Designing a minibinder for a RimJ/RimL acetyltransferase

The target was a RimJ/RimL family protein N-acetyltransferase from Streptomycetaceae.

Target sequence: MTARAPAPVALNGRHVILEPLRIDHVPDLYAAQRGVETDWGWLPVLAPRSQAEMRLIVEQRLAQQAAGGAFLFAVLDARTRRAAGWIAYLNINVIDQRVDIGWHWLGESLSGTYATVEIHLLLVQHAFHLGFSRVEWQLDDLDRAGHDTMLQIGALREGLLRRHQKRPDGTWRDTALYALLSPSRAAPPGQAQLAVPAAPAPAAPAAPSWPAPSPVPPQGIRPRVGLPPAGHRYGP

Starting binder: MTNYIPIFWKLMDEEDFDAEEVVEIMLDFHYAIEDLEEEDADDDDDDEERRERLARRAREILERLIERYRRRQ

Predicted structure:
Amino acid sequence: MTARAPAPVALNGRHVILEPLRIDHVPDLYAAQRGVETDWGWLPVLAPRSQAEMRLIVEQRLAQQAAGGAFLFAVLDARTRRAAGWIAYLNINVIDQRVDIGWHWLGESLSGTYATVEIHLLLVQHAFHLGFSRVEWQLDDLDRAGHDTMLQIGALREGLLRRHQKRPDGTWRDTALYALLSPSRAAPPGQAQLAVPAAPAPAAPAAPSWPAPSPVPPQGIRPRVGLPPAGHRYGP
Amino acid sequence: MTNYIPIFWKLMDEEDFDAEEVVEIMLDFHYAIEDLEEEDADDDDDDEERRERLARRAREILERLIERYRRRQ
Repeated sequence: MTARAPAPVALNGRHVILEPLRIDHVPDLYAAQRGVETDWGWLPVLAPRSQAEMRLIVEQRLAQQAAGGAFLFAVLDARTRRAAGWIAYLNINVIDQRVDIGWHWLGESLSGTYATVEIHLLLVQHAFHLGFSRVEWQLDDLDRAGHDTMLQIGALREGLLRRHQKRPDGTWRDTALYALLSPSRAAPPGQAQLAVPAAPAPAAPAAPSWPAPSPVPPQGIRPRVGLPPAGHRYGP
Repeated sequence: MTNYIPIFWKLMDEEDFDAEEVVEIMLDFHYAIEDLEEEDADDDDDDEERRERLARRAREILERLIERYRRRQ
């Protein structure tokens, strides 16, 4: 069996609306990132300094979508209906029924814990609807908020790729791997005991609860020789 | 602060919902926890008592959600 490739659709939540990314989102996307000098998070690109630079970034994302293997959503604030970020399906493999979620960026109006968890769960639900069996995430291991999101949606850590990528500043990124599996249905109705993913259980981390509205800067500990500097950002 | 996801999986382990339903219930659970935490923000109880109360209420919320979805089947 194969999954179905993502196609244009709107996904609606309490805090956000996800709709296919378009060029006409650019003015709102640029406005949403203004005043957030370091908040392009863990993206491998620097934050745009003009609407024209934002347009070029969005054009590059849409070109990657057109080339295959990615599908991008604008993240609209449900209150204002204005685009305030984006997120993507990546590495779309319909034959193996697996897909990644990533390239995530949110403006300040949506950068609370509730909206982020909602965005990921809407995409996971839609991926399972399309017949994907496995949803994956790759995170910079320094991305504490990303790890907290994984815990709140029940994704399980599967590994760490040491020295996986160079950041633009020359430091090494270690990449954490997470996955969430759809329940397998091997038994007839009434006998299915396989619908529940493996419990996340390694412990509630000491991290703040997911709904915390005020994330703090990562760790507060600056790396020394041999560690990546905290807070190095190459885009929102 | 208490991560409520272990409670979610403990109760869902006893159910046979399909993958889309599990995620829908998880979404509704997160929405209900959001509402619970906003309602409780004005409470002056100490941190330990508050945590125990919220965990108890979170479990009750999830049991009601599960029953609601069971009836839809």

Every structure and every effect on binding described here came from computation, and none was measured in an experiment.

The first variant changed the binder by Val22→Thr/Asp40→Glu/Gln73→Arg, at positions with no stable hold on the target. The predicted result was neither gain nor loss, so the starting sequence remained the working design. Thr22 only grazed the target's Pro183 and the other new residues made no lasting contact, which probably explains the indifference.

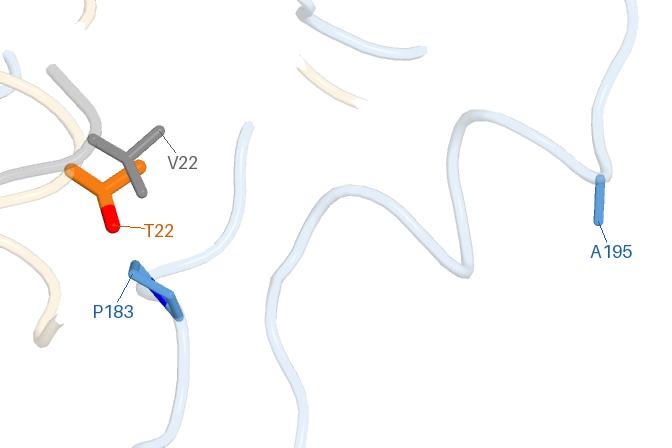
Val22→Thr near the target's Pro183 and Ala195, with the old side chain in gray, the new one in orange and target residues in blue. Here and below, any dashes link polar atoms that lie close in one sampled model; the text goes by what most predictions agree on, which may be fewer bonds.

Next came Tyr31→Arg/Glu34→Arg in the binder's second helix. Tyr31 had hydrogen-bonded to the target's Glu118 and the backbone of Arg14, while Glu34 had formed a salt bridge with Arg14 and a hydrogen bond with His15. In the prediction, this variant fell far short of the working design. Those bonds vanished, the binder moved, and its Asp35 also lost a salt bridge to Arg14. Arg31 now sat near that positive target residue, suggesting that repulsion had replaced attraction.

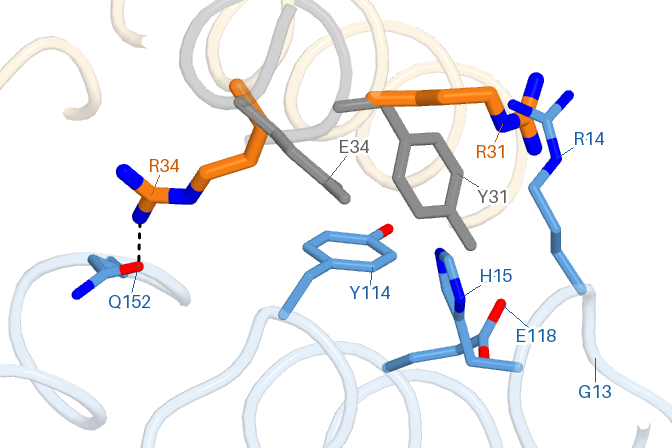
Tyr31→Arg/Glu34→Arg with the target's Arg14, His15, Tyr114 and Glu118.

Met1→Ser/Phe17→Tyr/Glu34→Tyr altered the same glutamate, along with two binder loop residues that had little or no target contact. With these mutations, the binder was expected to bind less strongly. Tyr34 rested against the target's His15 and Tyr114, but the salt bridge and hydrogen bond were gone. An aromatic ring was probably a poor substitute for a negative charge beside Arg14.

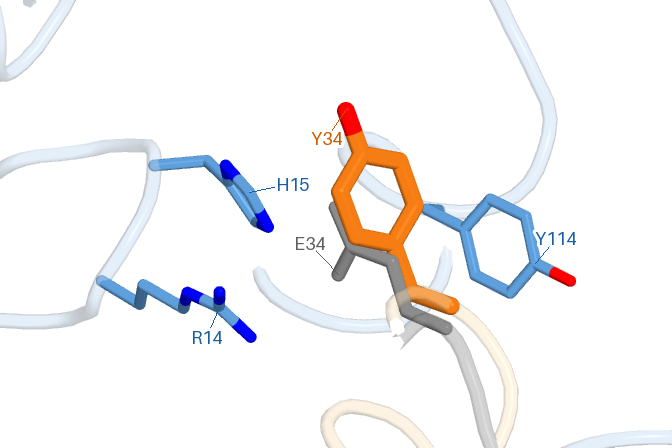
Glu34→Tyr with the target's Arg14, His15 and Tyr114.

In Thr2→Gln/Ile5→Met/Glu20→Tyr, the binder's Thr2 had been free of the target, Ile5 in the first helix had touched Gln152, and Glu20 in the second had contacted Gln125, Phe128 and His129. Carrying these mutations, the binder was predicted to bind better, and it became the working design. It settled into a new position, with the Gln2 backbone hydrogen-bonded to the target's Gln152, Met5 extending along Gln152, Ile153 and Gly154, and Tyr20 lying against Gln125 and His129. Methionine's flexible chain may have followed the surface better than branched isoleucine, though no mutation could be credited alone.

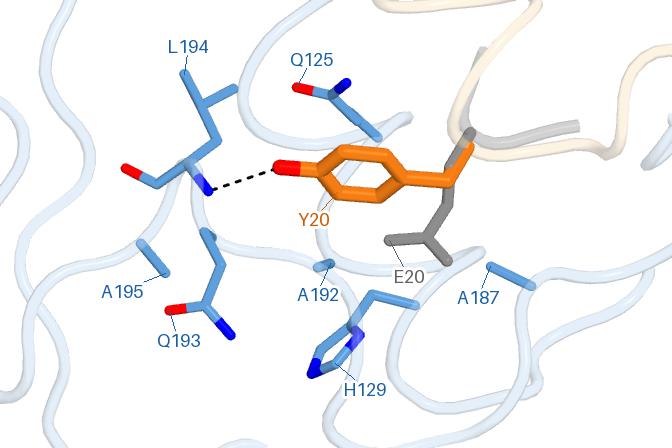
Glu20→Tyr with the target's Gln125 and His129.

Tyr20→His/Tyr31→Phe replaced two binder tyrosines, one beside the target's Gln125 and His129, the other bonded to Arg14 and Glu118. The result was likely a weaker binder, according to the model. His20 no longer reached His129, and Phe31 kept its neighbors but lost its hydrogen bonds. The missing hydroxyl was a plausible cause, although position 20 may have contributed.

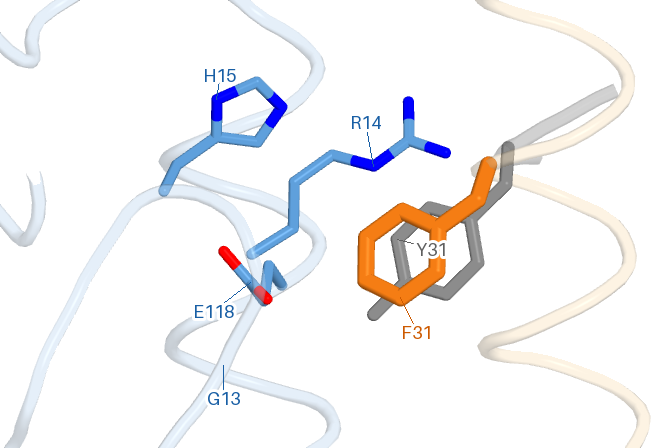
Tyr31→Phe with the target's Arg14 and Glu118.

Asp18→Phe/Val23→Pro changed a binder loop residue touching the target's Arg185 and a helical valine nestled among Leu121, Gln125 and Phe128. This variant was dropped, with much poorer predicted binding. Phe18 added contact with the target's Pro188, but Pro23 lost Leu121, and the binder's nearby Ala19 and Tyr20 lost interactions too. Proline cannot donate a backbone hydrogen bond, so it may have distorted this stretch of helix.

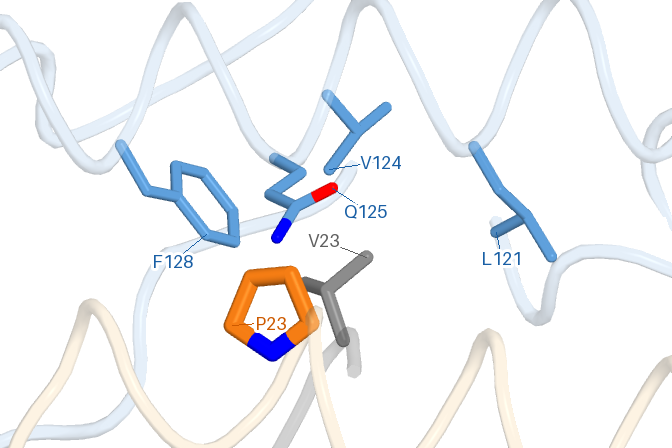
Val23→Pro with the target's Leu121, Val124, Gln125 and Phe128.

Met5→Ser/Leu27→Phe/His30→Asp touched both binder helices. Met5 had covered the target's Gln152 to Gly154, Leu27 had met Glu118 and Leu121, and His30 had contacted Val117, Leu121 and Gln152. On assessment, predicted binding was far below that of the working design. The binder could not be placed reliably, leaving no contacts to interpret. A shortened side chain, added bulk and a charge near hydrophobic residues were all possible culprits.

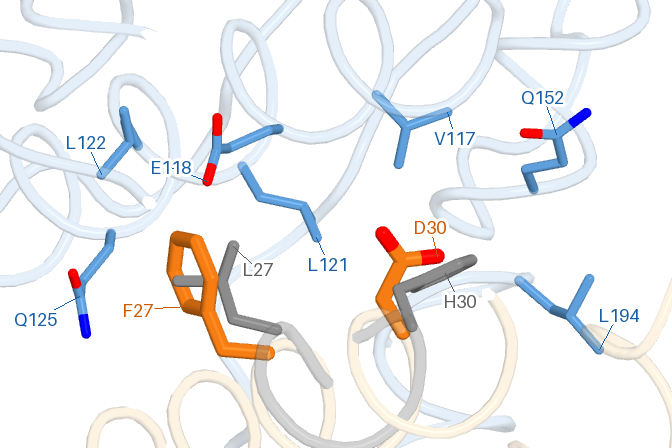
Leu27→Phe/His30→Asp with the target's Val117, Glu118, Leu121 and Gln152.

Met5→Phe/Ala19→Ile replaced that methionine again, plus a binder alanine tucked against the target's Phe128 and Pro183. So edited, the binder was expected to hold the target much less strongly. It shifted, leaving Phe5 touching only Gly154 and Ile19 only Phe128, while Tyr20 lost its backbone hydrogen bond to the target's Gln125. Either replacement may have been too bulky for its site.

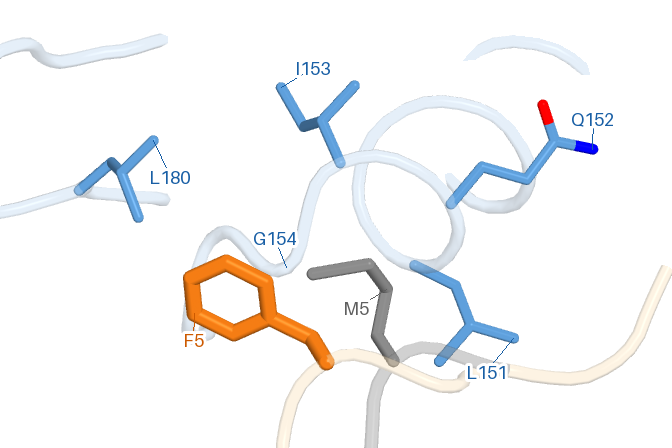
Met5→Phe with the target's Gln152, Ile153 and Gly154.

Met5→Gln/Glu14→Pro paired another change beside the target's Gln152 with one at a binder loop residue that had no lasting contact. With this pair, modelled binding improved, and the variant became the working design. Gln5 kept methionine's contacts and added a hydrogen bond to the Gln152 backbone, while Pro14 met the target's Pro183. As the binder resettled, Trp9 also reached Pro183, Met1 bonded to Gln152, and His30 switched its hydrogen bond from the backbone of Gln152 to that of Tyr114. Glutamine's slim shape and polar tip seemed well suited to exposed backbone, but the proline could also have driven the gain.

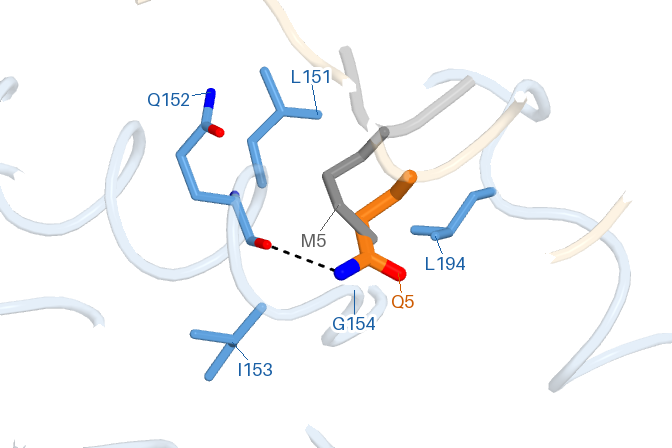
Met5→Gln with the target's Gln152, Ile153 and Gly154.

Met1→Asn/Gln5→Trp/Pro6→Ile reworked the binder's N-terminal end. Met1 had touched the target's Thr113, Tyr114 and Gln152, Gln5 had bonded to Gln152, and Pro6 had made no stable contact. The model pointed to a weaker binder. Neither Asn1 nor Ile6 engaged the target, and Trp5 retained contact only with Gln152, without the hydrogen bond. As with phenylalanine, a large ring seemed to fit poorly here, though losing Met1 may also have mattered.

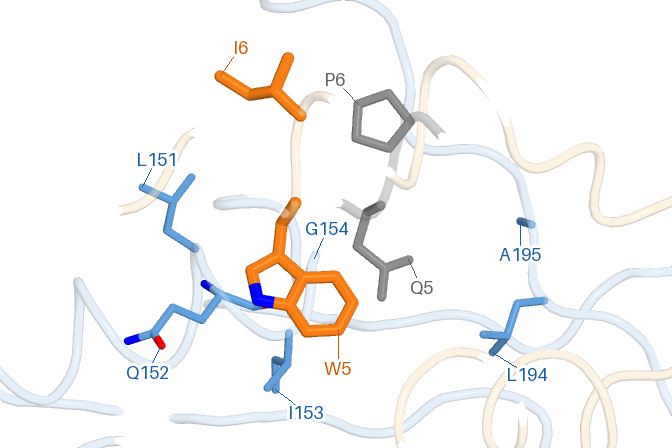
Gln5→Trp/Pro6→Ile with the target's Leu151, Gln152, Ile153 and Gly154.

Tyr20→Glu/Met26→Gln restored the binder's original glutamate beside the target's Gln125 and His129, and replaced a methionine touching Leu121. The variant showed no predicted gain or loss and was set aside. Glu20 kept the backbone bond to Gln125 and hydrogen-bonded to His129, while Gln26 still touched Leu121. Tyrosine at position 20 therefore looked dispensable, perhaps because either residue could engage His129.

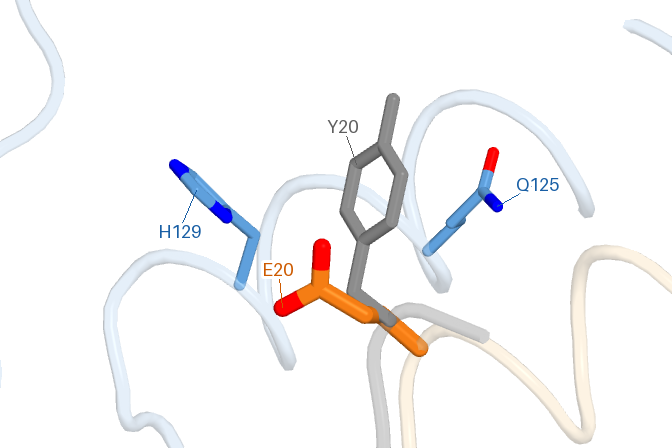
Tyr20→Glu with the target's Gln125 and His129.

Met26→Gln/His30→Leu combined the same change near the target's Leu121 with replacement of the binder histidine that lay against Tyr114 and Val117. In the model, it performed like the working design, which stayed in place. Leu30 gave up the hydrogen bond to the Tyr114 backbone but kept both neighbors and added Glu118. Extra packing may have offset the lost bond.

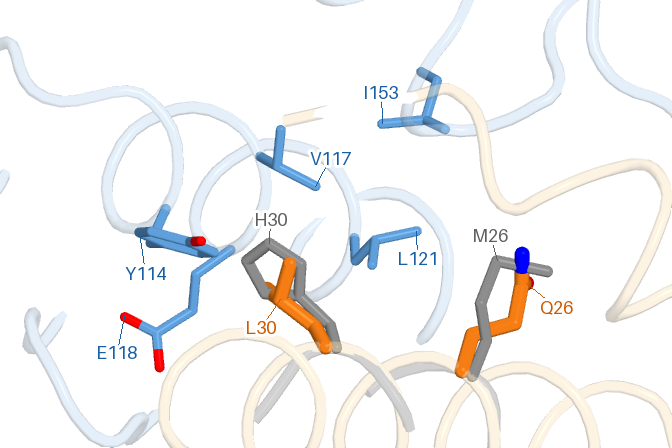
Met26→Gln/His30→Leu with the target's Tyr114, Val117, Glu118 and Leu121.

Pro14→Lys/Glu34→Asn/Glu37→Gly removed the binder proline touching the target's Pro183, the glutamate paired with Arg14 and His15, and another glutamate hydrogen-bonded to Tyr114. These mutations were expected to weaken binding greatly. Lys14 and Gly37 lost touch with the target, Asn34 only rested on Tyr114, and the binder's N-terminal end loosened from Gln152. The damage may have been shared, but it again accompanied the loss of negative charge at position 34.

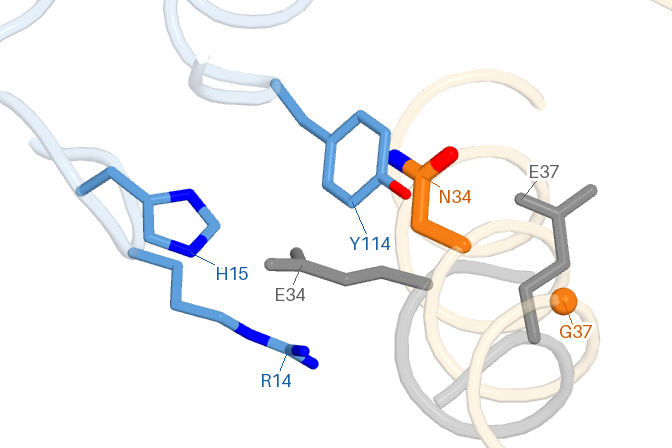
Glu34→Asn/Glu37→Gly with the target's Arg14, His15 and Tyr114.

Val23→Thr/Tyr31→Asp changed the binder valine beside the target's Leu121 and the tyrosine spanning Arg14 and Glu118. Carrying them, the binder was predicted to bind far worse. Thr23 lost Leu121, and Asp31, although its backbone bonded to Arg14, put a negative charge near Glu118. Arginine had fared badly here too, suggesting that a site flanked by opposite charges suited a neutral residue. The more polar side chain at position 23 may have added to the loss.

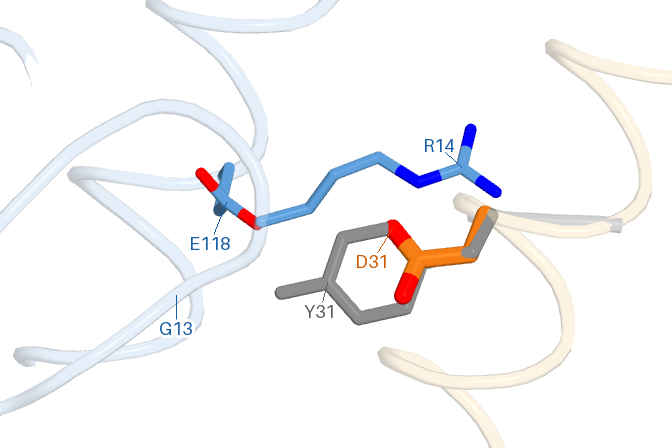
Tyr31→Asp with the target's Gly13, Arg14 and Glu118.

Tyr20→Glu/His30→Leu revisited the binder's contacts with the target's Gln125 and His129, and with Tyr114 and Val117. The expected binding was about the same as the working design's, and the mutations were not kept. Glu20 again bonded to His129 and Leu30 again reached Glu118, supporting the idea that both positions could trade hydrogen bonding against packing.

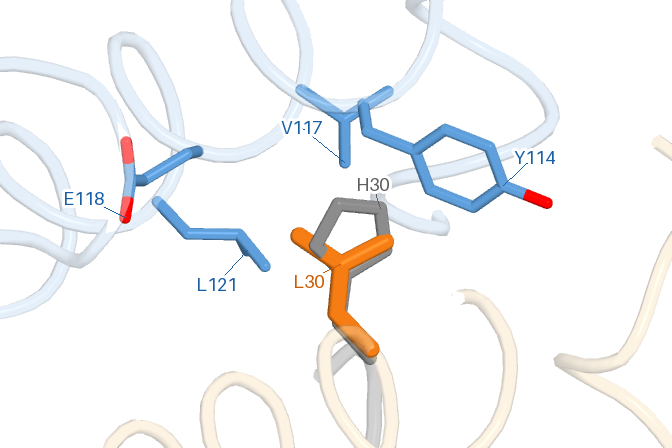
His30→Leu with the target's Tyr114, Val117, Glu118 and Leu121.

The best design overall carried Thr2→Gln/Ile5→Gln/Glu14→Pro/Glu20→Tyr relative to the start. It had better predicted binding and a confidently modelled interface.

Final binder: MQNYQPIFWKLMDPEDFDAYEVVEIMLDFHYAIEDLEEEDADDDDDDEERRERLARRAREILERLIERYRRRQ

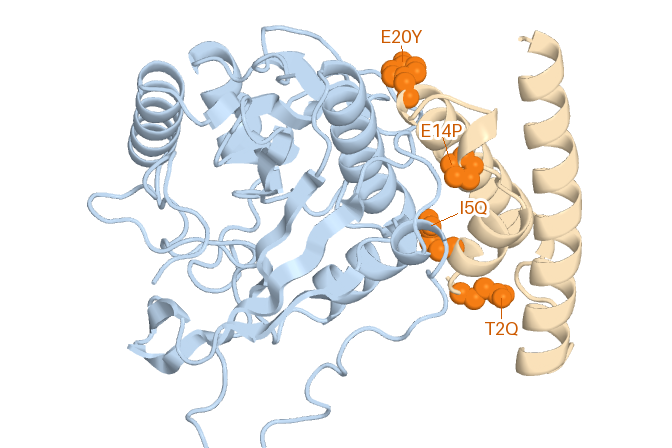
The final complex, with the target in pale blue, the binder in pale orange and side chains that differ from the start as orange spheres.

For this target, the predictions favored a binder helix with polar anchors around Arg14, His15, Tyr114 and Glu118. On the binder, that meant a neutral, hydrogen-bonding tyrosine at 31 and glutamate at 34, supported by acidic Asp35 and Glu37. Further along, they favored a small Ala19 and hydrophobic Val23 and Leu27 against the target surface around Leu121 and Phe128. A slim, flexible side chain at binder position 5, glutamine in the best design, suited the target's Gln152 to Gly154, with Met1 alongside and Trp9 and Pro14 meeting the target's Pro183. Binder positions 20, 26 and 30 were more forgiving, accepting tyrosine or glutamate, methionine or glutamine, and histidine or leucine, respectively.

Since mutations always came in groups, the individual preferences remained inferences. With that caution, the predictions argued against either charge at binder position 31, losing the acid at 34, proline or threonine at 23, and aromatic rings at 5.